# Fitting a minibinder to aminodeoxychorismate synthase component 2

How can a small protein cover greasy side chains while satisfying the polar groups scattered among them? This site on bacterial aminodeoxychorismate synthase component 2 mixes aromatic rings and aliphatic patches with amides, charges and exposed backbone, which give up favorable contacts with water when buried.

Target sequence: MILLIDNYDSFTWNLYQYFCELGAQVEVRRNDEITLADIAIMAPKKIVISPGPCTPDESGISLEVIRHYAGTLPILGVCLGHQAIAQVFGARIVRAQQVMHGKTSPITHTRQGVFRGLNNPLTVTRYHSLLIDPPSLPDCFEVTAWSETQEIMGIRHRQWDLEGVQFHPESILSEQGHALLNNFLHRADF

Starting minibinder, 63 residues: DIEDEILRILRERGYTAELGYDEEYKIYMVTFTDSNGYEVYMEARTLEKLLQFVEHYLDHLNR

Modelled complex:
Amino acid sequence: MILLIDNYDSFTWNLYQYFCELGAQVEVRRNDEITLADIAIMAPKKIVISPGPCTPDESGISLEVIRHYAGTLPILGVCLGHQAIAQVFGARIVRAQQVMHGKTSPITHTRQGVFRGLNNPLTVTRYHSLLIDPPSLPDCFEVTAWSETQEIMGIRHRQWDLEGVQFHPESILSEQGHALLNNFLHRADF
Amino acid sequence: DIEDEILRILRERGYTAELGYDEEYKIYMVTFTDSNGYEVYMEARTLEKLLQFVEHYLDHLNR
């Protein structure tokens, strides 16, 4: 069973459906309607942190969940969730030079983690006004993907199954969204 | 009619719902606001799959 923390994002339910189509059992809980005690009772095998509005500071329990389970359970963060993972480890989240509202763009990637076996470059859908500030990314993370302007589009922890993407793999306009999410479900290199 | 069914099951729960279709990308979508004022967006390549997504969402809420 996968726990999907919903940061009150309209796209959370497309992410839910993508995982369901891949055969996963998914429980969705909003970021202010679940506690760490509840999560311990649920005993999920993996955790996904959804997109959402605002900054990671407004993501309810998401930061606590990342702090508590990083290194213990696999965690994938999408958009806001990706930023929240980085922020827990000390990265700064800053305004993008260009705000992206449902635009596709190519990204290049390392073919590692969720990008294993995917097209390179990969066309993805972006909905964000915030980004990880590249100099602030702690050494425990590697960058796994970049936009054409060298914005960070993916990160993963060098040791733990802890990974994030800035874009929306759950959008139909993103290439290989199911394959990307399947790489999280079925890890080959952790 | 699948469009009518999607709208019917959402509106029966009090949701304000709108269906759309993007001719360029051949994508069906539904947007609705739940009873607490939060927006939900779903998209699919077929109306059959979109209905399935809406049904899965509603089933999850009933747990």

The binder's third strand runs past target Ser10, Trp13 and Asn14. Its second helix faces target Trp13, Tyr16, Gln17 and Glu21, while binder Tyr25, Ile27 and Arg45 meet the target loop carrying Ile172 and Leu173.

All structures and effects here come from computation, not experiment. Each round makes substitutions in the baseline, the best binder design up to that point.

## The second helix and neighboring strands

Should I prioritize Tyr38→His/His60→Lys when choosing which binders to make?

No, predicted binding falls, so the starting design remains the baseline. Binder His60 rests against target Trp13, Tyr16 and Val28 and hydrogen-bonds to the Val28 backbone. Lysine keeps only Tyr16 of these, turning instead to the target's Val26 backbone and Glu27. His38 retains contact with target Tyr8 and adds a hydrogen bond to Arg30. The new polar links may not repay the lost fit of His60, though either substitution could contribute.

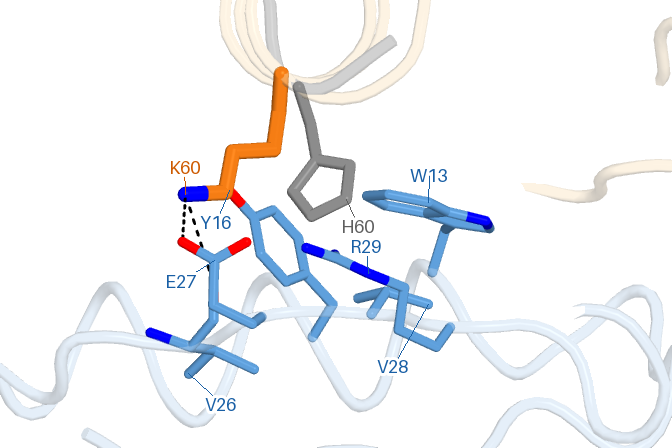
His60→Lys near target Trp13, Tyr16, Val26, Glu27 and Val28, with the old side chain gray, the new one orange and target residues blue. The close-ups each come from a single predicted structure, whose polar contacts are dashed; the description keeps to bonds found in a majority of the models.

Is the Lys49→Met/Phe53→His variant predicted to be a stronger or weaker binder than the baseline?

Neither: it is computed to be about on par, and is not kept. Methionine gives up the salt bridge from binder Lys49 to target Glu21. Where Phe53 lay against target Gln17 and Glu21, histidine hydrogen-bonds to both and still leans on Gln17. One polar attachment may be compensating for another.

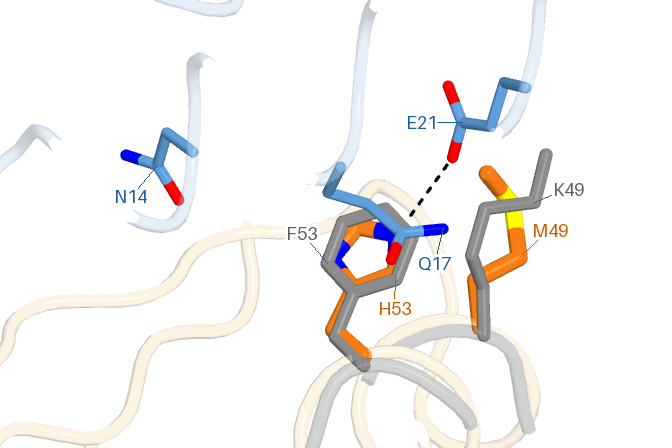
Lys49→Met/Phe53→His beside target Asn14, Gln17 and Glu21.

What happens to predicted affinity when Met42→Thr/Arg45→Leu is introduced?

It falls sharply, and the pair is discarded. Binder Met42 only grazes target Trp13 and Asn14, whereas threonine hydrogen-bonds to Asn14. Leu45 touches target Ile172, as arginine did. These contacts do not explain the loss, although a short polar side chain may sit poorly at position 42.

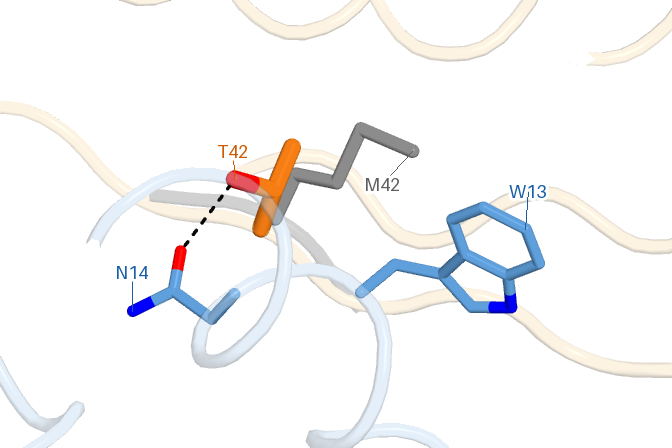
Met42→Thr beside target Trp13 and Asn14.

How does Val40→Asp/Phe53→Leu alter the way the binder recognizes the target?

Modelled recognition worsens greatly, so the baseline stands. Binder Val40 normally sits against target Trp13, and Phe53 against Gln17 and Glu21, but the variant cannot be placed reliably. Burying a carboxylate against tryptophan is a plausible penalty, though it cannot be separated from losing the ring at 53.

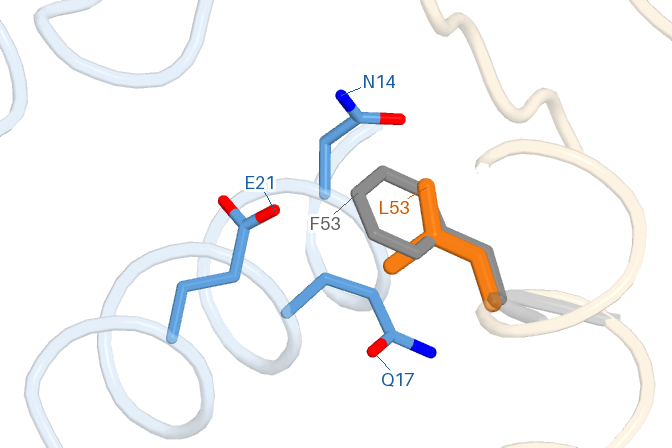
Phe53→Leu, with the variant laid onto the earlier design's pose, near target Asn14, Gln17 and Glu21.

## Around the target's Ile172 loop

Does Tyr25→Leu/Ala44→Leu deserve priority among binders to make?

No, predicted binding drops steeply, and neither substitution is kept. In the baseline, Tyr25 lies against target Leu173 and Ala44 just brushes Ile172. The variant has no dependable bound arrangement to inspect. Lost aromatic packing at 25 and crowding at 44 are both possible causes.

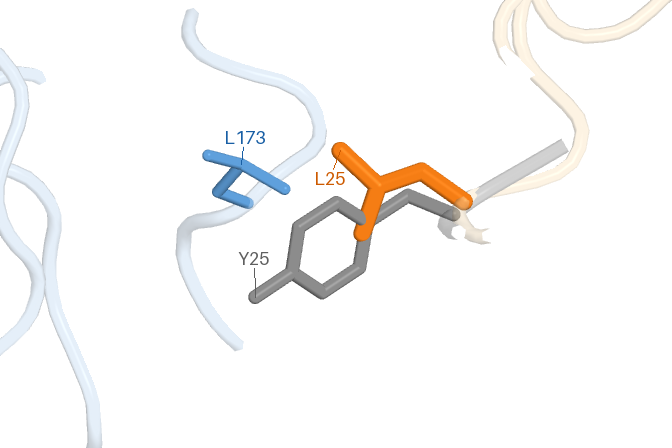
Tyr25→Leu beside target Leu173.

Should Arg45→Leu/Phe53→Gln be expected to bind more strongly or more weakly than the baseline?

More weakly, by prediction, so it is set aside. Leu45 preserves contact with target Ile172. Gln53 stays against target Gln17 but loses Glu21, while binder His56 gains a hydrogen bond to target Tyr16. A flexible amide may cover this helix less well than a ring, although removing Arg45 could also matter.

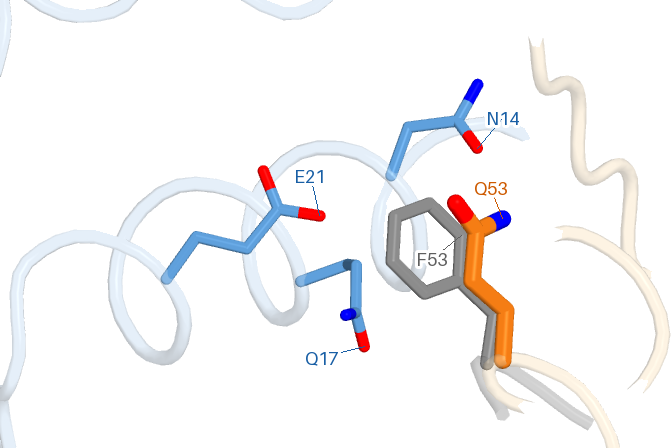
Phe53→Gln near target Asn14, Gln17 and Glu21.

## Along the target helix

Where does predicted affinity go with Ser35→Ala/His56→Arg?

It rises, and this variant becomes the baseline. Arginine keeps the hydrogen bond that binder His56 made to target Gln17 and also lies along Tyr16 and Cys20. Its long stem and polar tip suit such a mixed surface. Binder position 35 has no lasting target contact in either form, so Arg56 is the likelier contributor, though it is not tested alone.

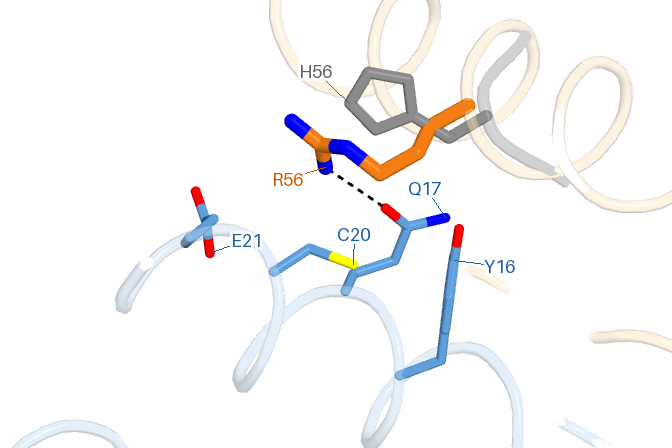
His56→Arg beside target Tyr16, Gln17 and Cys20.

What does Ile27→Tyr/Phe53→Tyr do to recognition of the target?

Predicted recognition improves, and both tyrosines join the baseline. Tyr27 covers target Ile172 and Leu173, as isoleucine did. Tyr53 retains phenylalanine's packing against target Gln17 and Glu21 and its backbone hydrogen bond to Gln17, and adds a hydrogen bond to Glu21. Gaining a hydroxyl without surrendering the ring plausibly helps, as may the larger side chain at 27.

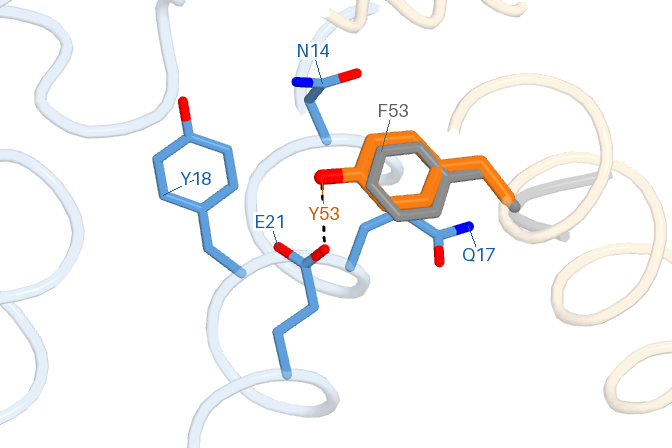
Phe53→Tyr near target Asn14, Gln17, Tyr18 and Glu21.

## The third strand and the binder's C-terminal end

Is Glu18→Val/Met42→Leu worth moving up the queue for synthesis?

There is no particular reason to do so: predicted binding is about unchanged, and the baseline stays. Binder position 18 makes no persistent target contact before or after. Leu42 settles against target Trp13 and Asn14, which methionine only skimmed, but the closer packing brings no evident net benefit in this pairing.

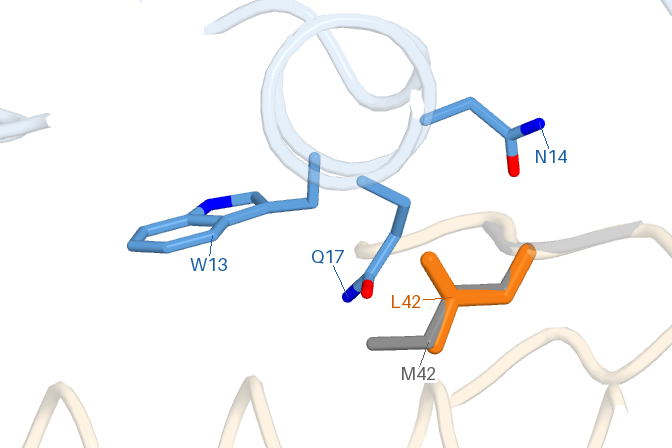
Met42→Leu beside target Trp13, Asn14 and Gln17.

Does Glu39→Val/His60→Asp make a stronger or weaker predicted binder?

A far weaker one is predicted, and it is dropped. Val39 touches target Ser10 as glutamate did, and binder Tyr38 picks up target Arg30. Asp60 contacts and hydrogen-bonds to target Tyr16, but loses Trp13 and Val28, including the backbone bond. A short carboxylate probably replaces histidine's ring poorly, especially near the target's acidic Glu27.

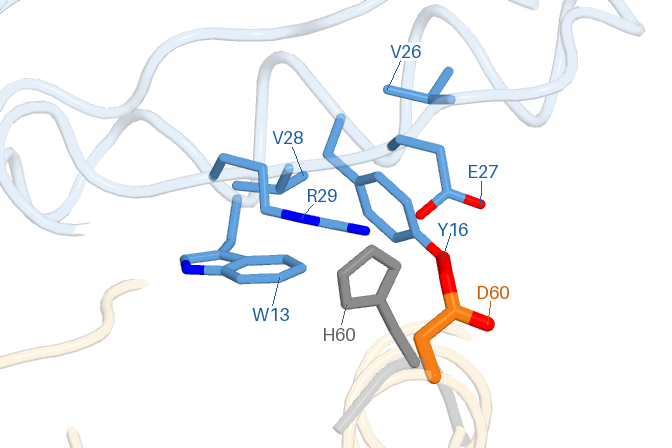
His60→Asp near target Trp13, Tyr16, Glu27 and Val28.

What becomes of computed affinity with Met42→Leu/Glu43→Ala/Tyr57→Phe?

It rises, and all three are carried forward. Leu42 fits against target Trp13 and Gln17, where methionine made only glancing contact. Ala43 keeps the backbone hydrogen bond to target Asn14 but gives up glutamate's packing and hydrogen bond with Ile172. Phe57 meets target Trp13 as tyrosine did. A more hydrophobic setting for that tryptophan may help, but Leu42 brought no gain in its earlier pairing, so the credit belongs to the combination.

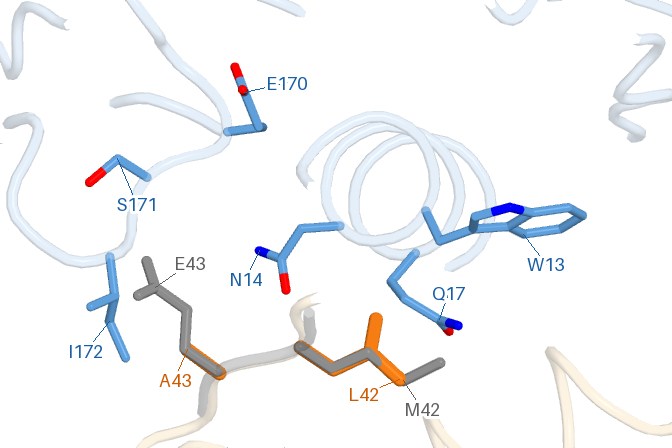
Met42→Leu/Glu43→Ala near target Trp13, Asn14, Gln17 and Ile172.

How does recognition respond to Glu39→Leu/Arg45→Val/Arg63→Lys?

It is predicted to worsen, leaving the baseline in place. Leu39 and Val45 maintain the contacts with target Ser10 and Ile172, respectively. Lys63 preserves the salt bridge to target Glu27 but lacks arginine's hydrogen bond to the Val26 backbone. Arginine's branched tip may serve both partners more easily, though the other substitutions could share the cost.

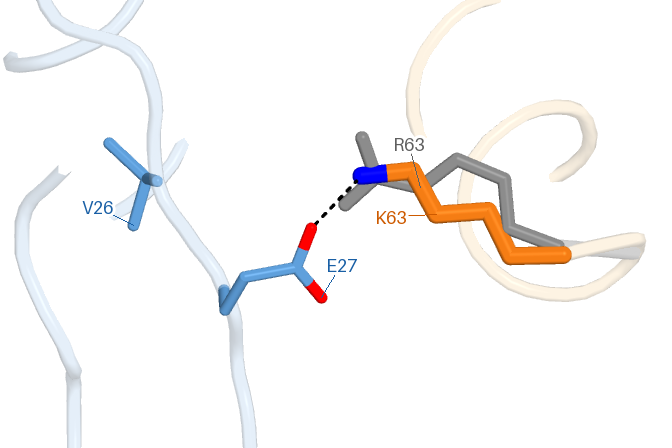
Arg63→Lys beside target Val26 and Glu27.

Should I favor Glu39→Lys/Arg56→Tyr when picking designs to make?

No, expected binding falls a long way, and the pair is rejected. Position 39 still touches target Ser10. Tyr56, however, scarcely meets target Tyr16 and Gln17, losing arginine's packing on these and Cys20 along with its hydrogen bond to Gln17. A bulky, rigid ring seems unable to follow the surface as arginine does; the charge reversal at 39 may also count.

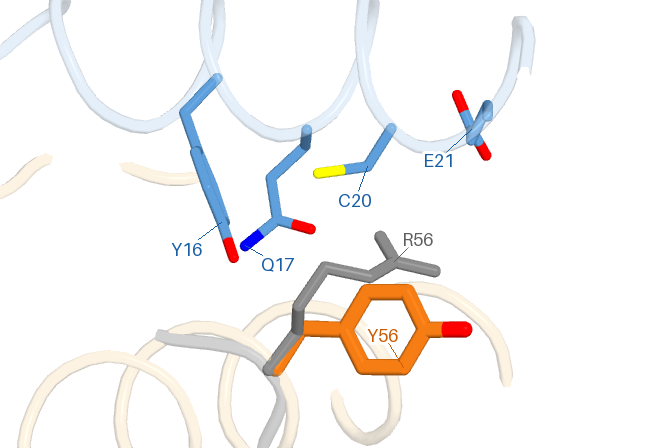
Arg56→Tyr near target Tyr16, Gln17 and Cys20.

Is Asp1→Gly/Glu39→Arg modelled as stronger or weaker than the baseline?

It is modelled as roughly equal, and is not adopted. The binder's first residue has no stable target contact either way. Arg39 keeps the packing against target Ser10 and adds a hydrogen bond to it through the binder's backbone. Position 39 appears to tolerate either charge, which points toward position 56 in the previous round.

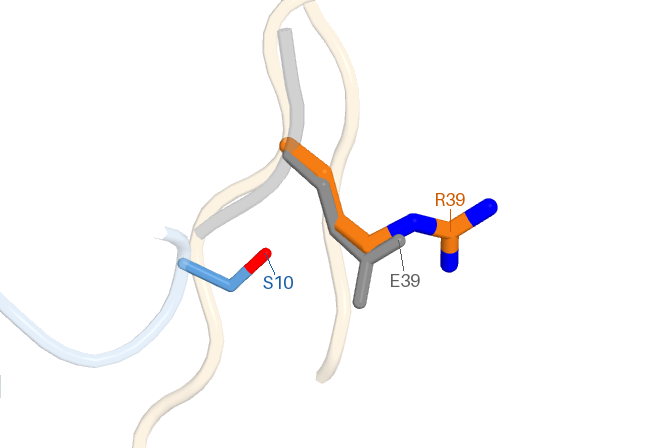
Glu39→Arg beside target Ser10.

## The Ile172 and Val28 flanks of the target

How does predicted affinity change with Tyr27→Phe/Ala43→Glu?

It holds about steady, and the baseline is retained. Phe27 keeps target Ile172 but loses Leu173. Glu43 regains its packing on target Ile172 and its hydrogen bond to that residue's backbone, while the link to Asn14 persists. The changes may cancel, or each may matter little.

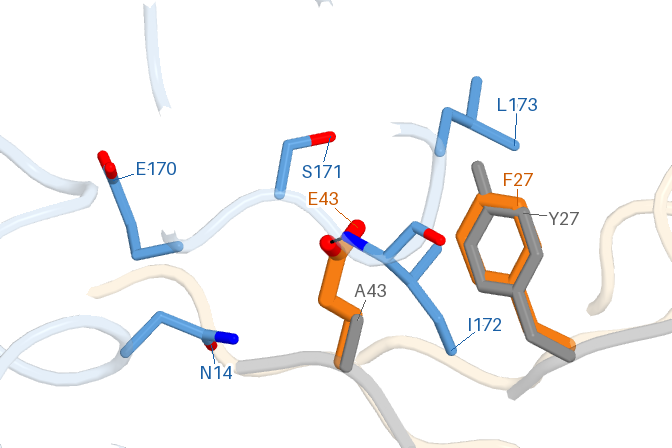
Tyr27→Phe/Ala43→Glu near target Asn14, Ile172 and Leu173.

How does Tyr27→Met/His60→Leu affect recognition of the target?

Predicted recognition becomes much worse, and neither substitution is kept. Met27 holds target Ile172 but not Leu173. Leu60 still covers target Trp13 and Tyr16, yet loses Val28 and cannot hydrogen-bond to its backbone. Binder Arg63 also loses its bond to target Val26, and Glu39 trades packing on target Ser10 for a hydrogen bond. Since losing Leu173 was tolerated in the previous pairing, position 60 is the likelier cause.

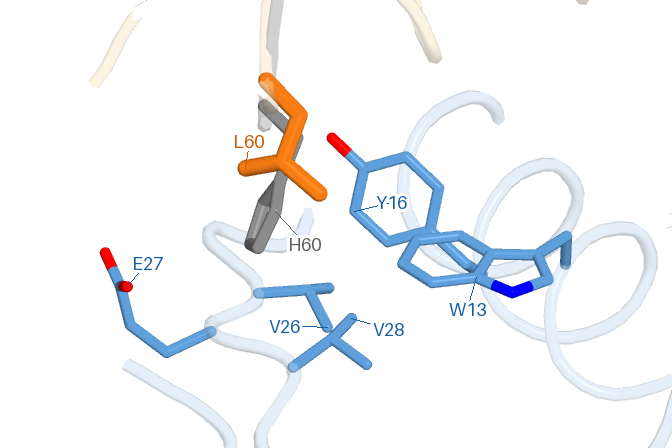
His60→Leu near target Trp13, Tyr16, Val26 and Val28.

## The interface as a whole

The best design carries Ile27→Tyr/Ser35→Ala/Met42→Leu/Glu43→Ala/Phe53→Tyr/His56→Arg/Tyr57→Phe. It is predicted to bind far better than the start, with a confidently modelled interface.

Its sequence: DIEDEILRILRERGYTAELGYDEEYKYYMVTFTDANGYEVYLAARTLEKLLQYVERFLDHLNR

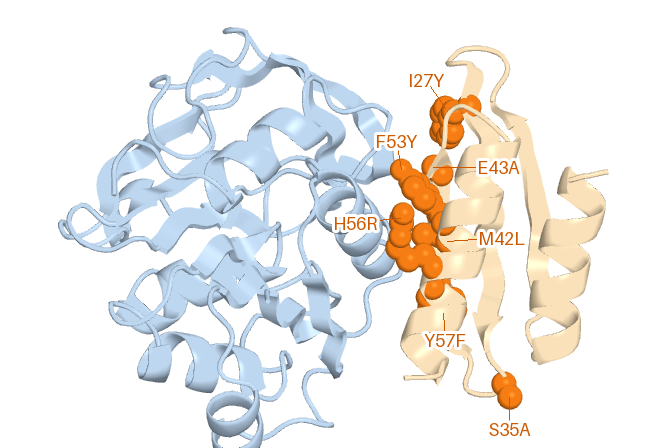
The final complex, with the target pale blue, the binder pale orange and side chains that differ from the start as orange spheres.

What does this target want from a binder? The predictions favor a strand held by backbone hydrogen bonds from binder positions 41 and 43 to target Ser10 and Asn14, with hydrophobic Val40, Leu42 and Phe57 around target Trp13. Binder tyrosines 25 and 27 cover the target's Ile172 loop.

Along the binder's helix, they favor side chains that both pack and hydrogen-bond: Tyr53 at target Gln17 and Glu21, Arg56 across Tyr16, Gln17 and Cys20, and His60 among Trp13, Tyr16 and Val28. Binder Asp34, Lys49 and Arg63 add salt bridges to target Arg30, Glu21 and Glu27, respectively.

The cautions are inferences, because substitutions always came in groups. Every variant replacing binder His60 or Arg45 fares worse, although the contacts do not explain the latter. The predictions also discourage aspartate at 40, threonine at 42, leucines at 25 and 44 together, a ringless residue at 53 and tyrosine at 56. New hydrogen bonds look most useful when the existing packing survives alongside them.